Q: The target is a histidine phosphatase family protein from Paracoccaceae, with this sequence: MRHALADWSPEQDDYARNLSTQGQDQARRLGSWLKTSGHMPDHALVSDAKRTYQSFAALELTCAVDLMAQLYLAEPASLRAAINAQCHHACLLLLAHNPGIAELASTLIQTPPAHAAFYKYPPGATLVLNWKPEDGSAQLINFITPADLGP

The starting minibinder is: MSERDDSDYENYRASVEVEIDGRRLLVDVTYRARPDGRLIPGSLIILSVREPDVDDDQLAYAVRRRIRELRQ

Predicted complex (target, then binder):
Amino acid sequence: MRHALADWSPEQDDYARNLSTQGQDQARRLGSWLKTSGHMPDHALVSDAKRTYQSFAALELTCAVDLMAQLYLAEPASLRAAINAQCHHACLLLLAHNPGIAELASTLIQTPPAHAAFYKYPPGATLVLNWKPEDGSAQLINFITPADLGP
Amino acid sequence: MSERDDSDYENYRASVEVEIDGRRLLVDVTYRARPDGRLIPGSLIILSVREPDVDDDQLAYAVRRRIRELRQ
């Protein structure tokens, strides 16, 4: 998952940028979708930037969470390493940033989803994969954005 | 959470050129670095007027990477 829509300000550290009011609503709707679709995480790895932490909080999940400095604007290799260290969970959430999360998504699947937003990977974009440890591959289950969930 | 490190740092201002989706952008930025030259992660402030179609995360990532390159 990429964090939901954040505010932009020329006077604020990028690390400290807040989730927007719209982003809070996006994340709330994403959390409801995870619950109703049967994609409930039992563990979460979340960038410790304010917008990623606030996105996780707005999901209203009950799972354990690791807030990780190394996930902030992380490259695909760092994101993959964090997943591999925690791949024993039944359903793991990774909540991070572009471009690393979008690039990782493209490398994990052989056939991209037919979704027009996949390569842009907009705020709140969520990729659901079934991990195949014996193959070292992942099967695409779903890809959605907050726009798909409607008002 | 504006501070993630020791209090010993220096403030810098720069204009850096980055490439995003085939576009070259000149970005005015401030940042903090330790006396040893290491960039303090997340200390970026982008002062330039933001281009409407540029991804915020991608911009911050590209600017931070460019600053690290220039400070070697």

A: All structures and outcomes here are computed predictions, not experimental measurements.

Q: What does p.Pro41Ile + p.Asp56Pro do to the binder?

A: It is predicted to be strongly advantageous and becomes the parent sequence. Pro41 has no stable contact, whereas Ile41 rests against target Asp14 and hydrogen-bonds through its backbone to target Tyr15 and Tyr72. Replacing proline frees a backbone NH, which may help this strand pair with the target. Position 56 trades a salt bridge to target Arg17 for packing against target Trp8. The binder shifts, losing earlier backbone bonds from its Gly42 and Leu44, while its Arg38 gains a salt bridge to target Asp48 and a hydrogen bond to the backbone of target Ala69. Neither substitution can be credited alone.

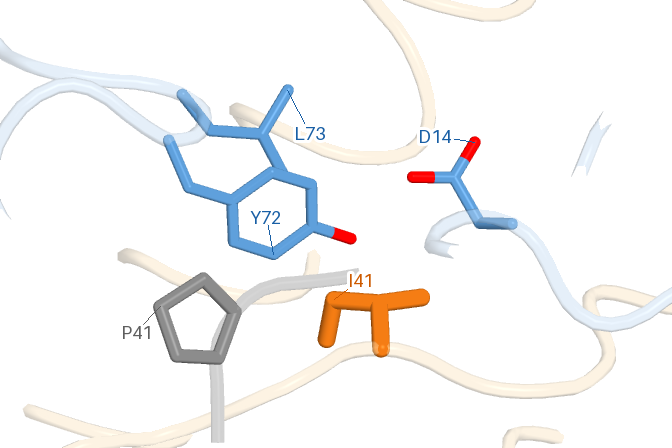
Binder p.Pro41Ile, old side chain gray and new orange, with target Asp14, Tyr72 and Leu73 in blue and the old binder overlaid on the new pose. Throughout, dashed lines are the polar contacts of just the one model drawn; the description keeps to bonds found in a majority of the models.

Q: What about p.Leu39Lys + p.Ile41Val + p.Leu44Arg?

A: The predicted effect is strongly negative, so the parent sequence stays. Lys39 loses a glancing contact with target Tyr72, and Val41 keeps none of isoleucine's interactions. Position 44 exchanges a backbone bond to target Pro10 for packing against target Asp13. The binder moves, and its Arg38 leaves target Asp48, suggesting that the altered strand seats poorly.

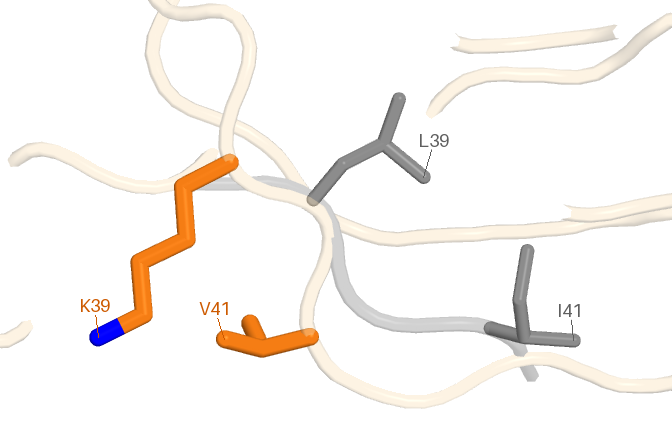
Binder p.Ile41Val and p.Leu39Lys, with the old binder overlaid on the new pose.

Q: How does p.Arg38Lys + p.Leu39His + p.Asp55Asn fare?

A: It is a far poorer predicted binder, with no reliable placement on the target. In the parent sequence, Arg38 engages target Tyr15, Asp48 and Ala69, Leu39 grazes target Tyr72, and Asp55 pairs with target Arg2. Lysine may not reproduce arginine's spread of hydrogen bonds, and asparagine lacks the charge for a salt bridge.

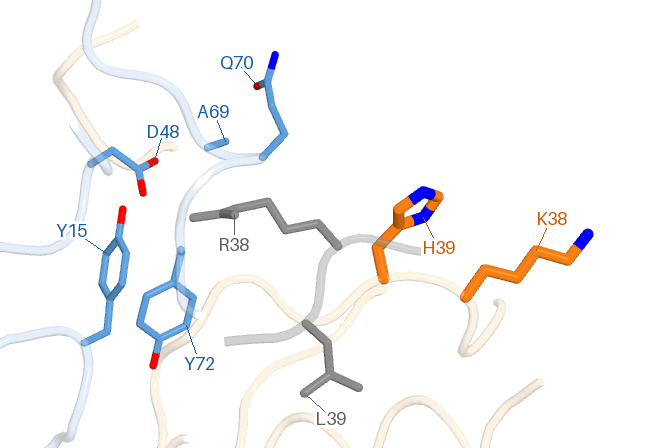
Binder p.Arg38Lys and p.Leu39His on the earlier pose, near target Tyr15, Asp48, Ala69 and Tyr72.

Q: And p.Arg32Trp + p.Ile41Leu + p.Asp57Asn?

A: This step is predicted to be severely damaging, and the new contacts are uncertain. Binder Asp57 normally forms salt bridges with target Arg2, Arg17 and Arg51, so neutralizing it plausibly leaves that positive cluster unbalanced. However, binder Arg32 also gives up the charge that pairs with target Asp13, and leucine reshapes the side chain lying against target Asp14.

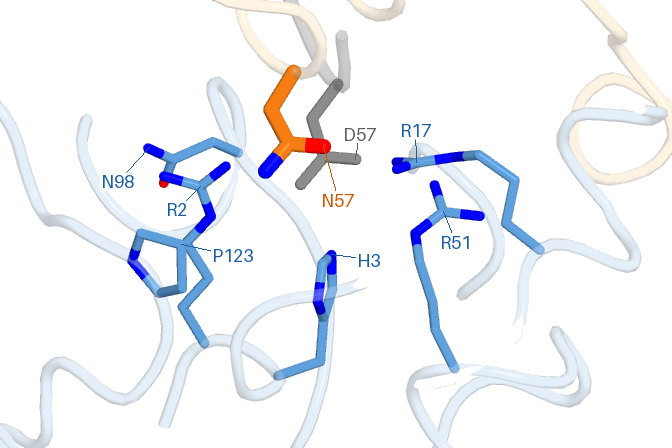
Binder p.Asp57Asn on the earlier pose, among target Arg2, His3, Arg17, Arg51 and Asn98.

Q: What follows from p.Arg32His + p.Arg64Tyr?

A: A much poorer predicted binder. His32 loses the salt bridge to target Asp13. Arg64 lies along target Tyr72 and Leu73 and hydrogen-bonds to their backbone, while Tyr64 only brushes them, perhaps because a rigid ring cannot reach the same way. The binder repositions, and a new salt bridge from its Asp21 to target Lys120 comes with the loss of its Arg38 links to target Asp48 and Ala69.

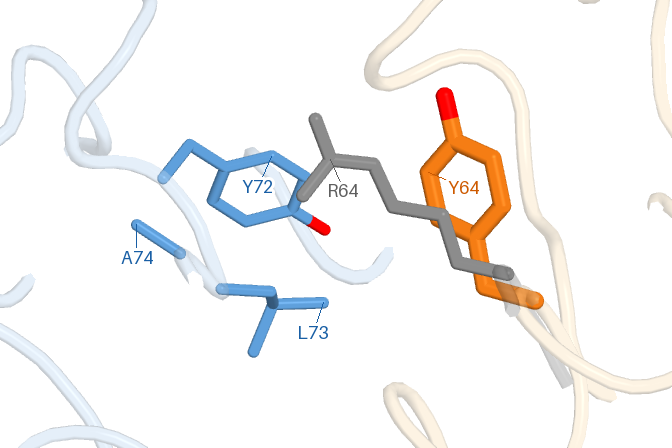
Binder p.Arg64Tyr beside target Tyr72, Leu73 and Ala74.

Q: What happens with p.Ile41Arg + p.Asp57Tyr + p.Ala60Leu?

A: The predicted effect is heavily negative, and no dependable complex emerges. Arginine brings a long, charged chain where Ile41 fits against target Asp14, tyrosine removes the acid facing the target's arginines, and leucine enlarges a small residue touching target Leu73. Crowding and lost charge pairing are both plausible causes.

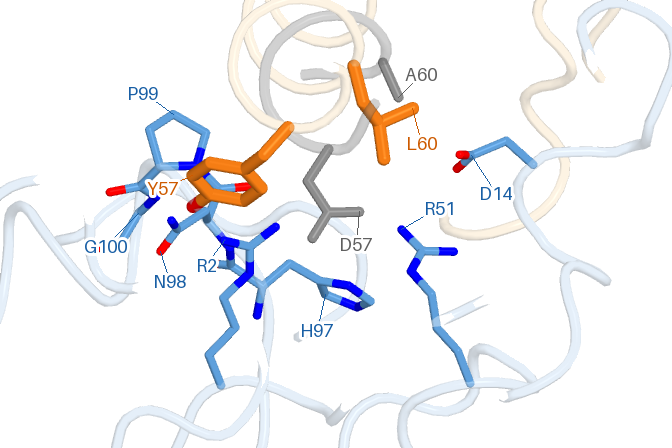
Binder p.Asp57Tyr and p.Ala60Leu on the earlier pose, near target Arg2, Asp14, Arg51 and Asn98.

Q: How about p.Ile41Glu + p.Ser43Phe + p.Asp55Leu?

A: It is predicted to be very damaging, leaving the binding geometry unresolved. Glu41 could be repelled by target Asp14, phenylalanine may be too large where Ser43 meets target Glu11, and Leu55 cannot keep the salt bridge to target Arg2.

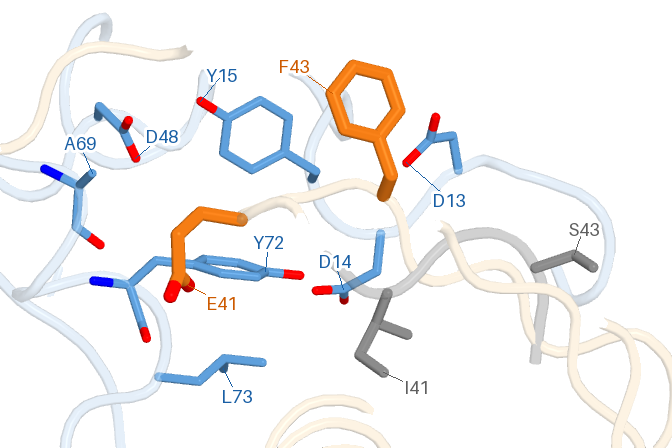
Binder p.Ile41Glu and p.Ser43Phe on the earlier pose, near target Asp13, Asp14, Tyr15 and Asp48.

Q: What does p.Ile40Glu + p.Gln58Trp + p.Tyr61Phe give?

A: A poorer predicted binder. Glu40 loses isoleucine's packing against target Tyr15, a ring that probably suits a nonpolar neighbor. Trp58 settles against target Pro99, which glutamine only skims, and Phe61 keeps tyrosine's contacts with target Leu73, Glu75 and Pro99. The binder also shifts, breaking the salt bridges of its Arg32 and Arg38.

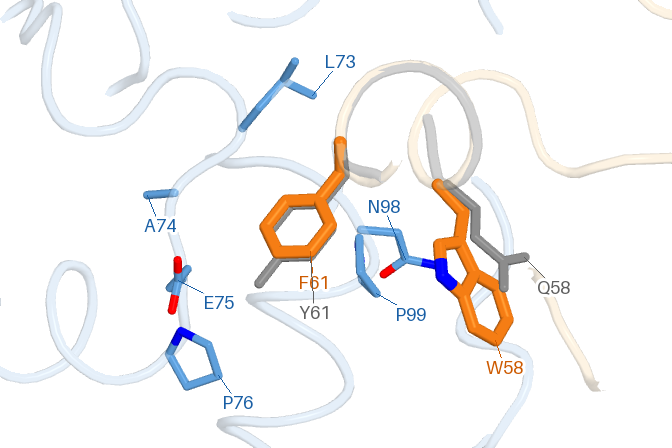
Binder p.Tyr61Phe and p.Gln58Trp beside target Leu73, Glu75, Asn98 and Pro99.

Q: And p.Arg38Met + p.Ile40Met + p.Ile41Leu?

A: Here the predicted effect is sharply negative. Met38 loses arginine's links to target Tyr15, Asp48 and Ala69, and Met40 leaves target Tyr15. In the shifted complex, Leu41 merely grazes target Ala69, without isoleucine's backbone bonds. Besides the lost charge, removing beta-branched isoleucines, which favor strands, may loosen this segment.

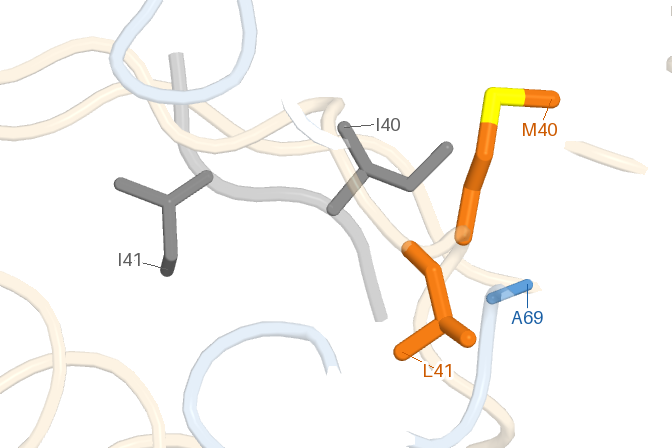
Binder p.Ile41Leu and p.Ile40Met near target Ala69, with the old binder overlaid on the new pose.

Q: What about p.Asp5Asn + p.Gln58Asn + p.Arg64Lys?

A: This is a better predicted binder, and it becomes the parent sequence. Position 5 has no lasting target contact before or after. Asn58 sits against target Pro99, firming up glutamine's faint contact. Lys64 still packs against target Leu73 and bonds to the backbone of target Tyr72, but drops arginine's other contacts there. Binder Ile41 also loses its bond to target Tyr72. The fit at position 58 may help, though the contacts do not clearly explain the gain.

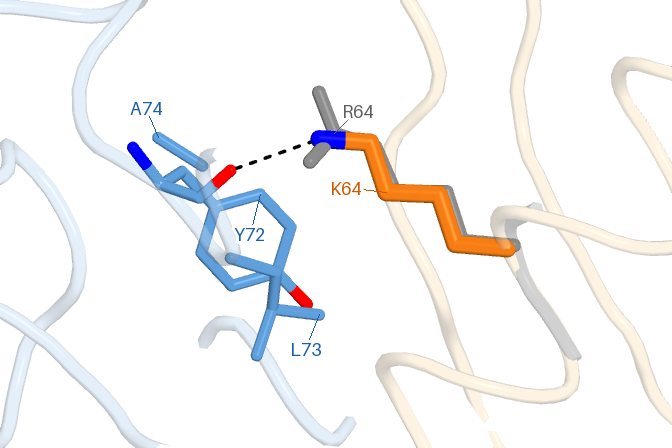
Binder p.Arg64Lys beside target Tyr72, Leu73 and Ala74.

Q: How does p.Arg4Tyr + p.Ile40Trp compare?

A: Its predicted effect is negative, so it is not kept. Position 4 holds no stable contact either way, and Trp40 lies against target Tyr15 as isoleucine does. Binder Ile41 regains its bond to target Tyr72, but binder Arg38 loses its bond to target Ala69. The bulky ring might disturb its neighbors on the strand.

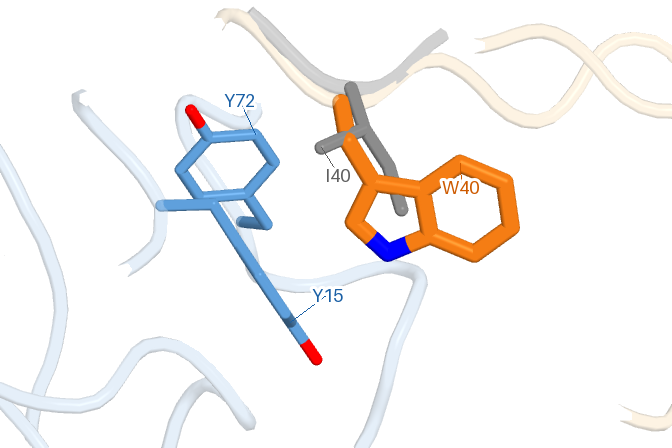
Binder p.Ile40Trp beside target Tyr15 and Tyr72.

Q: And p.Ile40Trp + p.Ser43Ala?

A: That pair is predicted to be damaging. Position 40 still meets target Tyr15 and position 43 still meets target Glu11, so the contacts offer no explanation. Trp40 is shared with the previous step, which casts suspicion on it without isolating it.

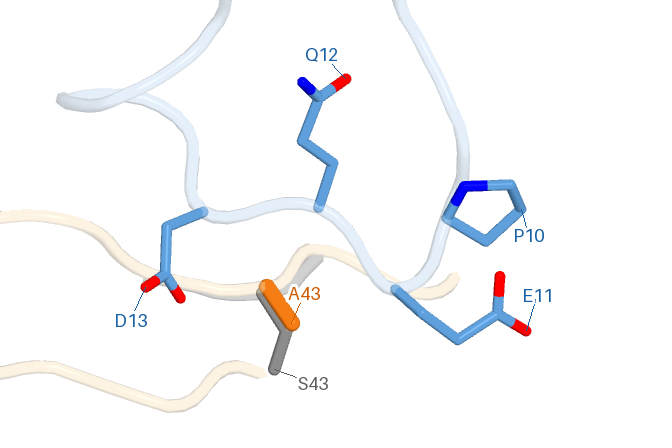
Binder p.Ser43Ala beside target Pro10, Glu11, Gln12 and Asp13.

Q: What comes of p.Arg4Tyr + p.Asp6Ser?

A: It makes a far poorer predicted binder. Neither loop position engages the target steadily, before or after, yet the binder moves and its Arg38 parts from target Asp48 and Ala69. An indirect effect on the binder's shape is possible, but local contacts cannot account for it.

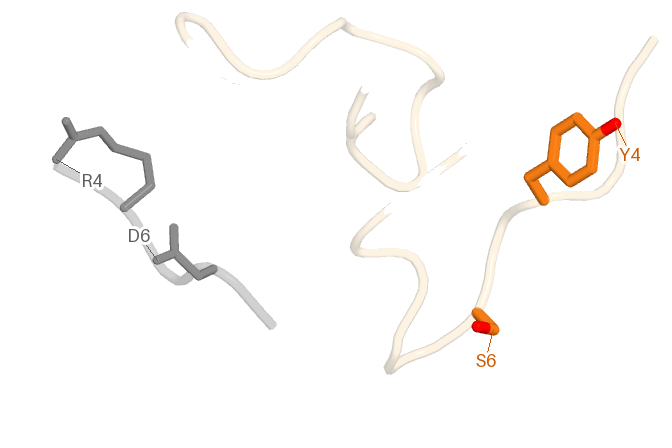
Binder p.Arg4Tyr and p.Asp6Ser, with the old binder overlaid on the new pose.

Q: What is the result of p.Asp57Tyr + p.Lys64Ile?

A: The step is predicted to be highly damaging, and the binder cannot be placed with confidence. Tyrosine cannot replace the salt bridges to target Arg2, Arg17 and Arg51, and isoleucine's side chain cannot donate lysine's hydrogen bond to target Tyr72. Each replacement of binder Asp57 ends this way, although always alongside other substitutions.

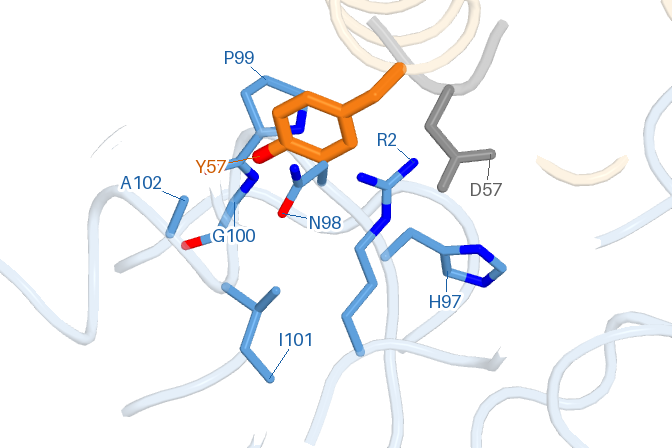
Binder p.Asp57Tyr on the earlier pose, near target Arg2, His97, Asn98 and Pro99.

Q: How about p.Tyr61Phe + p.Arg65Leu?

A: The predicted effect is large and negative. Phe61 preserves the packing against target Leu73, Glu75 and Pro99, and neither residue at position 65 has a lasting contact. Even so, the binder shifts and its Arg38 disengages from target Asp48 and Ala69. Both steps containing Phe61 move the binder, so the hydroxyl may matter, but its contacts do not show why.

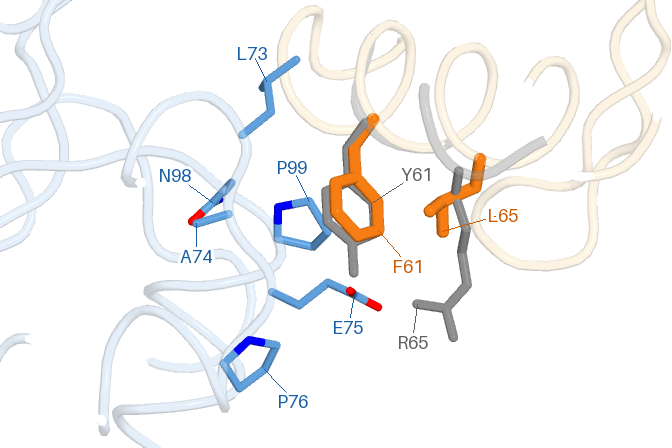
Binder p.Tyr61Phe and p.Arg65Leu with target Leu73, Glu75, Pro76 and Pro99.

Q: And p.Leu39Phe + p.Asp55Gly?

A: This variant is a much poorer predicted binder, with no trustworthy bound arrangement. Phenylalanine adds bulk where leucine just reaches target Tyr72. Glycine removes the acid paired with target Arg2 and may make the binder's loop too flexible.

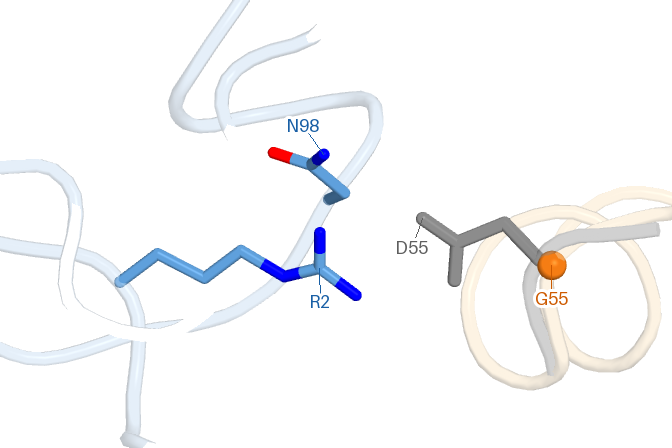
Binder p.Asp55Gly beside target Arg2 and Asn98.

Q: What does p.Arg4Tyr + p.Ser43Ala + p.Val63Thr do?

A: It is predicted to be strongly damaging, and the parent sequence stands. Positions 4 and 63 lack stable target contacts in either form. Ala43 gives up serine's packing against target Glu11 and only brushes target Asp13, while binder Arg38 loses target Asp48 and Ala69. Polar threonine might unsettle the binder's helix, but the cause is not isolated.

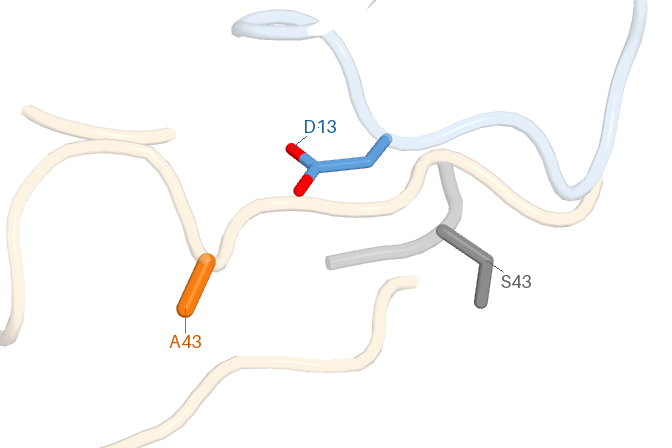
Binder p.Ser43Ala near target Asp13, with the old binder overlaid on the new pose.

Q: Which design is best overall?

A: The one carrying p.Asp5Asn + p.Pro41Ile + p.Asp56Pro + p.Gln58Asn + p.Arg64Lys. It is a far better predicted binder than the start, with a confidently modelled interface. Its sequence is: MSERNDSDYENYRASVEVEIDGRRLLVDVTYRARPDGRLIIGSLIILSVREPDVDPDNLAYAVKRRIRELRQ

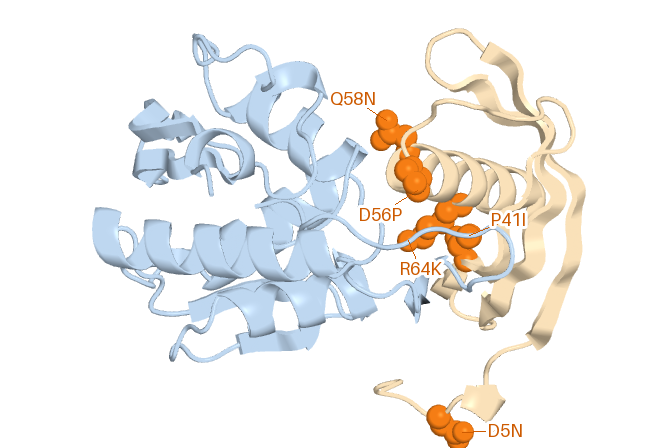
The final complex, with the target pale blue, the binder pale orange and side chains differing from the start as orange spheres.

Q: What does this target want from a binder?

A: The predictions favor a strand whose backbone, at binder Ile41, Gly42 and Leu44, pairs with the target stretch from Pro10 to Tyr15. Along it, they favor isoleucine at 40 and 41 against target Tyr15 and Asp14, serine at 43, and arginine at 38 reaching target Asp48 and Ala69. Many poorer variants lose those arginine contacts, even when their substitutions lie elsewhere.

They also favor acids at binder positions 55 and 57, the first facing target Arg2 and the second the cluster of target Arg2, Arg17 and Arg51. On the binder's helix, Pro56 meets target Trp8, Asn58 meets target Pro99, small Ala60 and aromatic Tyr61 cover target Leu73, and Lys64 offers a flexible donor to the backbone of target Tyr72.

The predictions argue against neutralizing those acids, adding bulk or new charges to the strand, and assuming that residues outside the interface are free to change. Because every step combines substitutions, these preferences for individual positions remain inferences.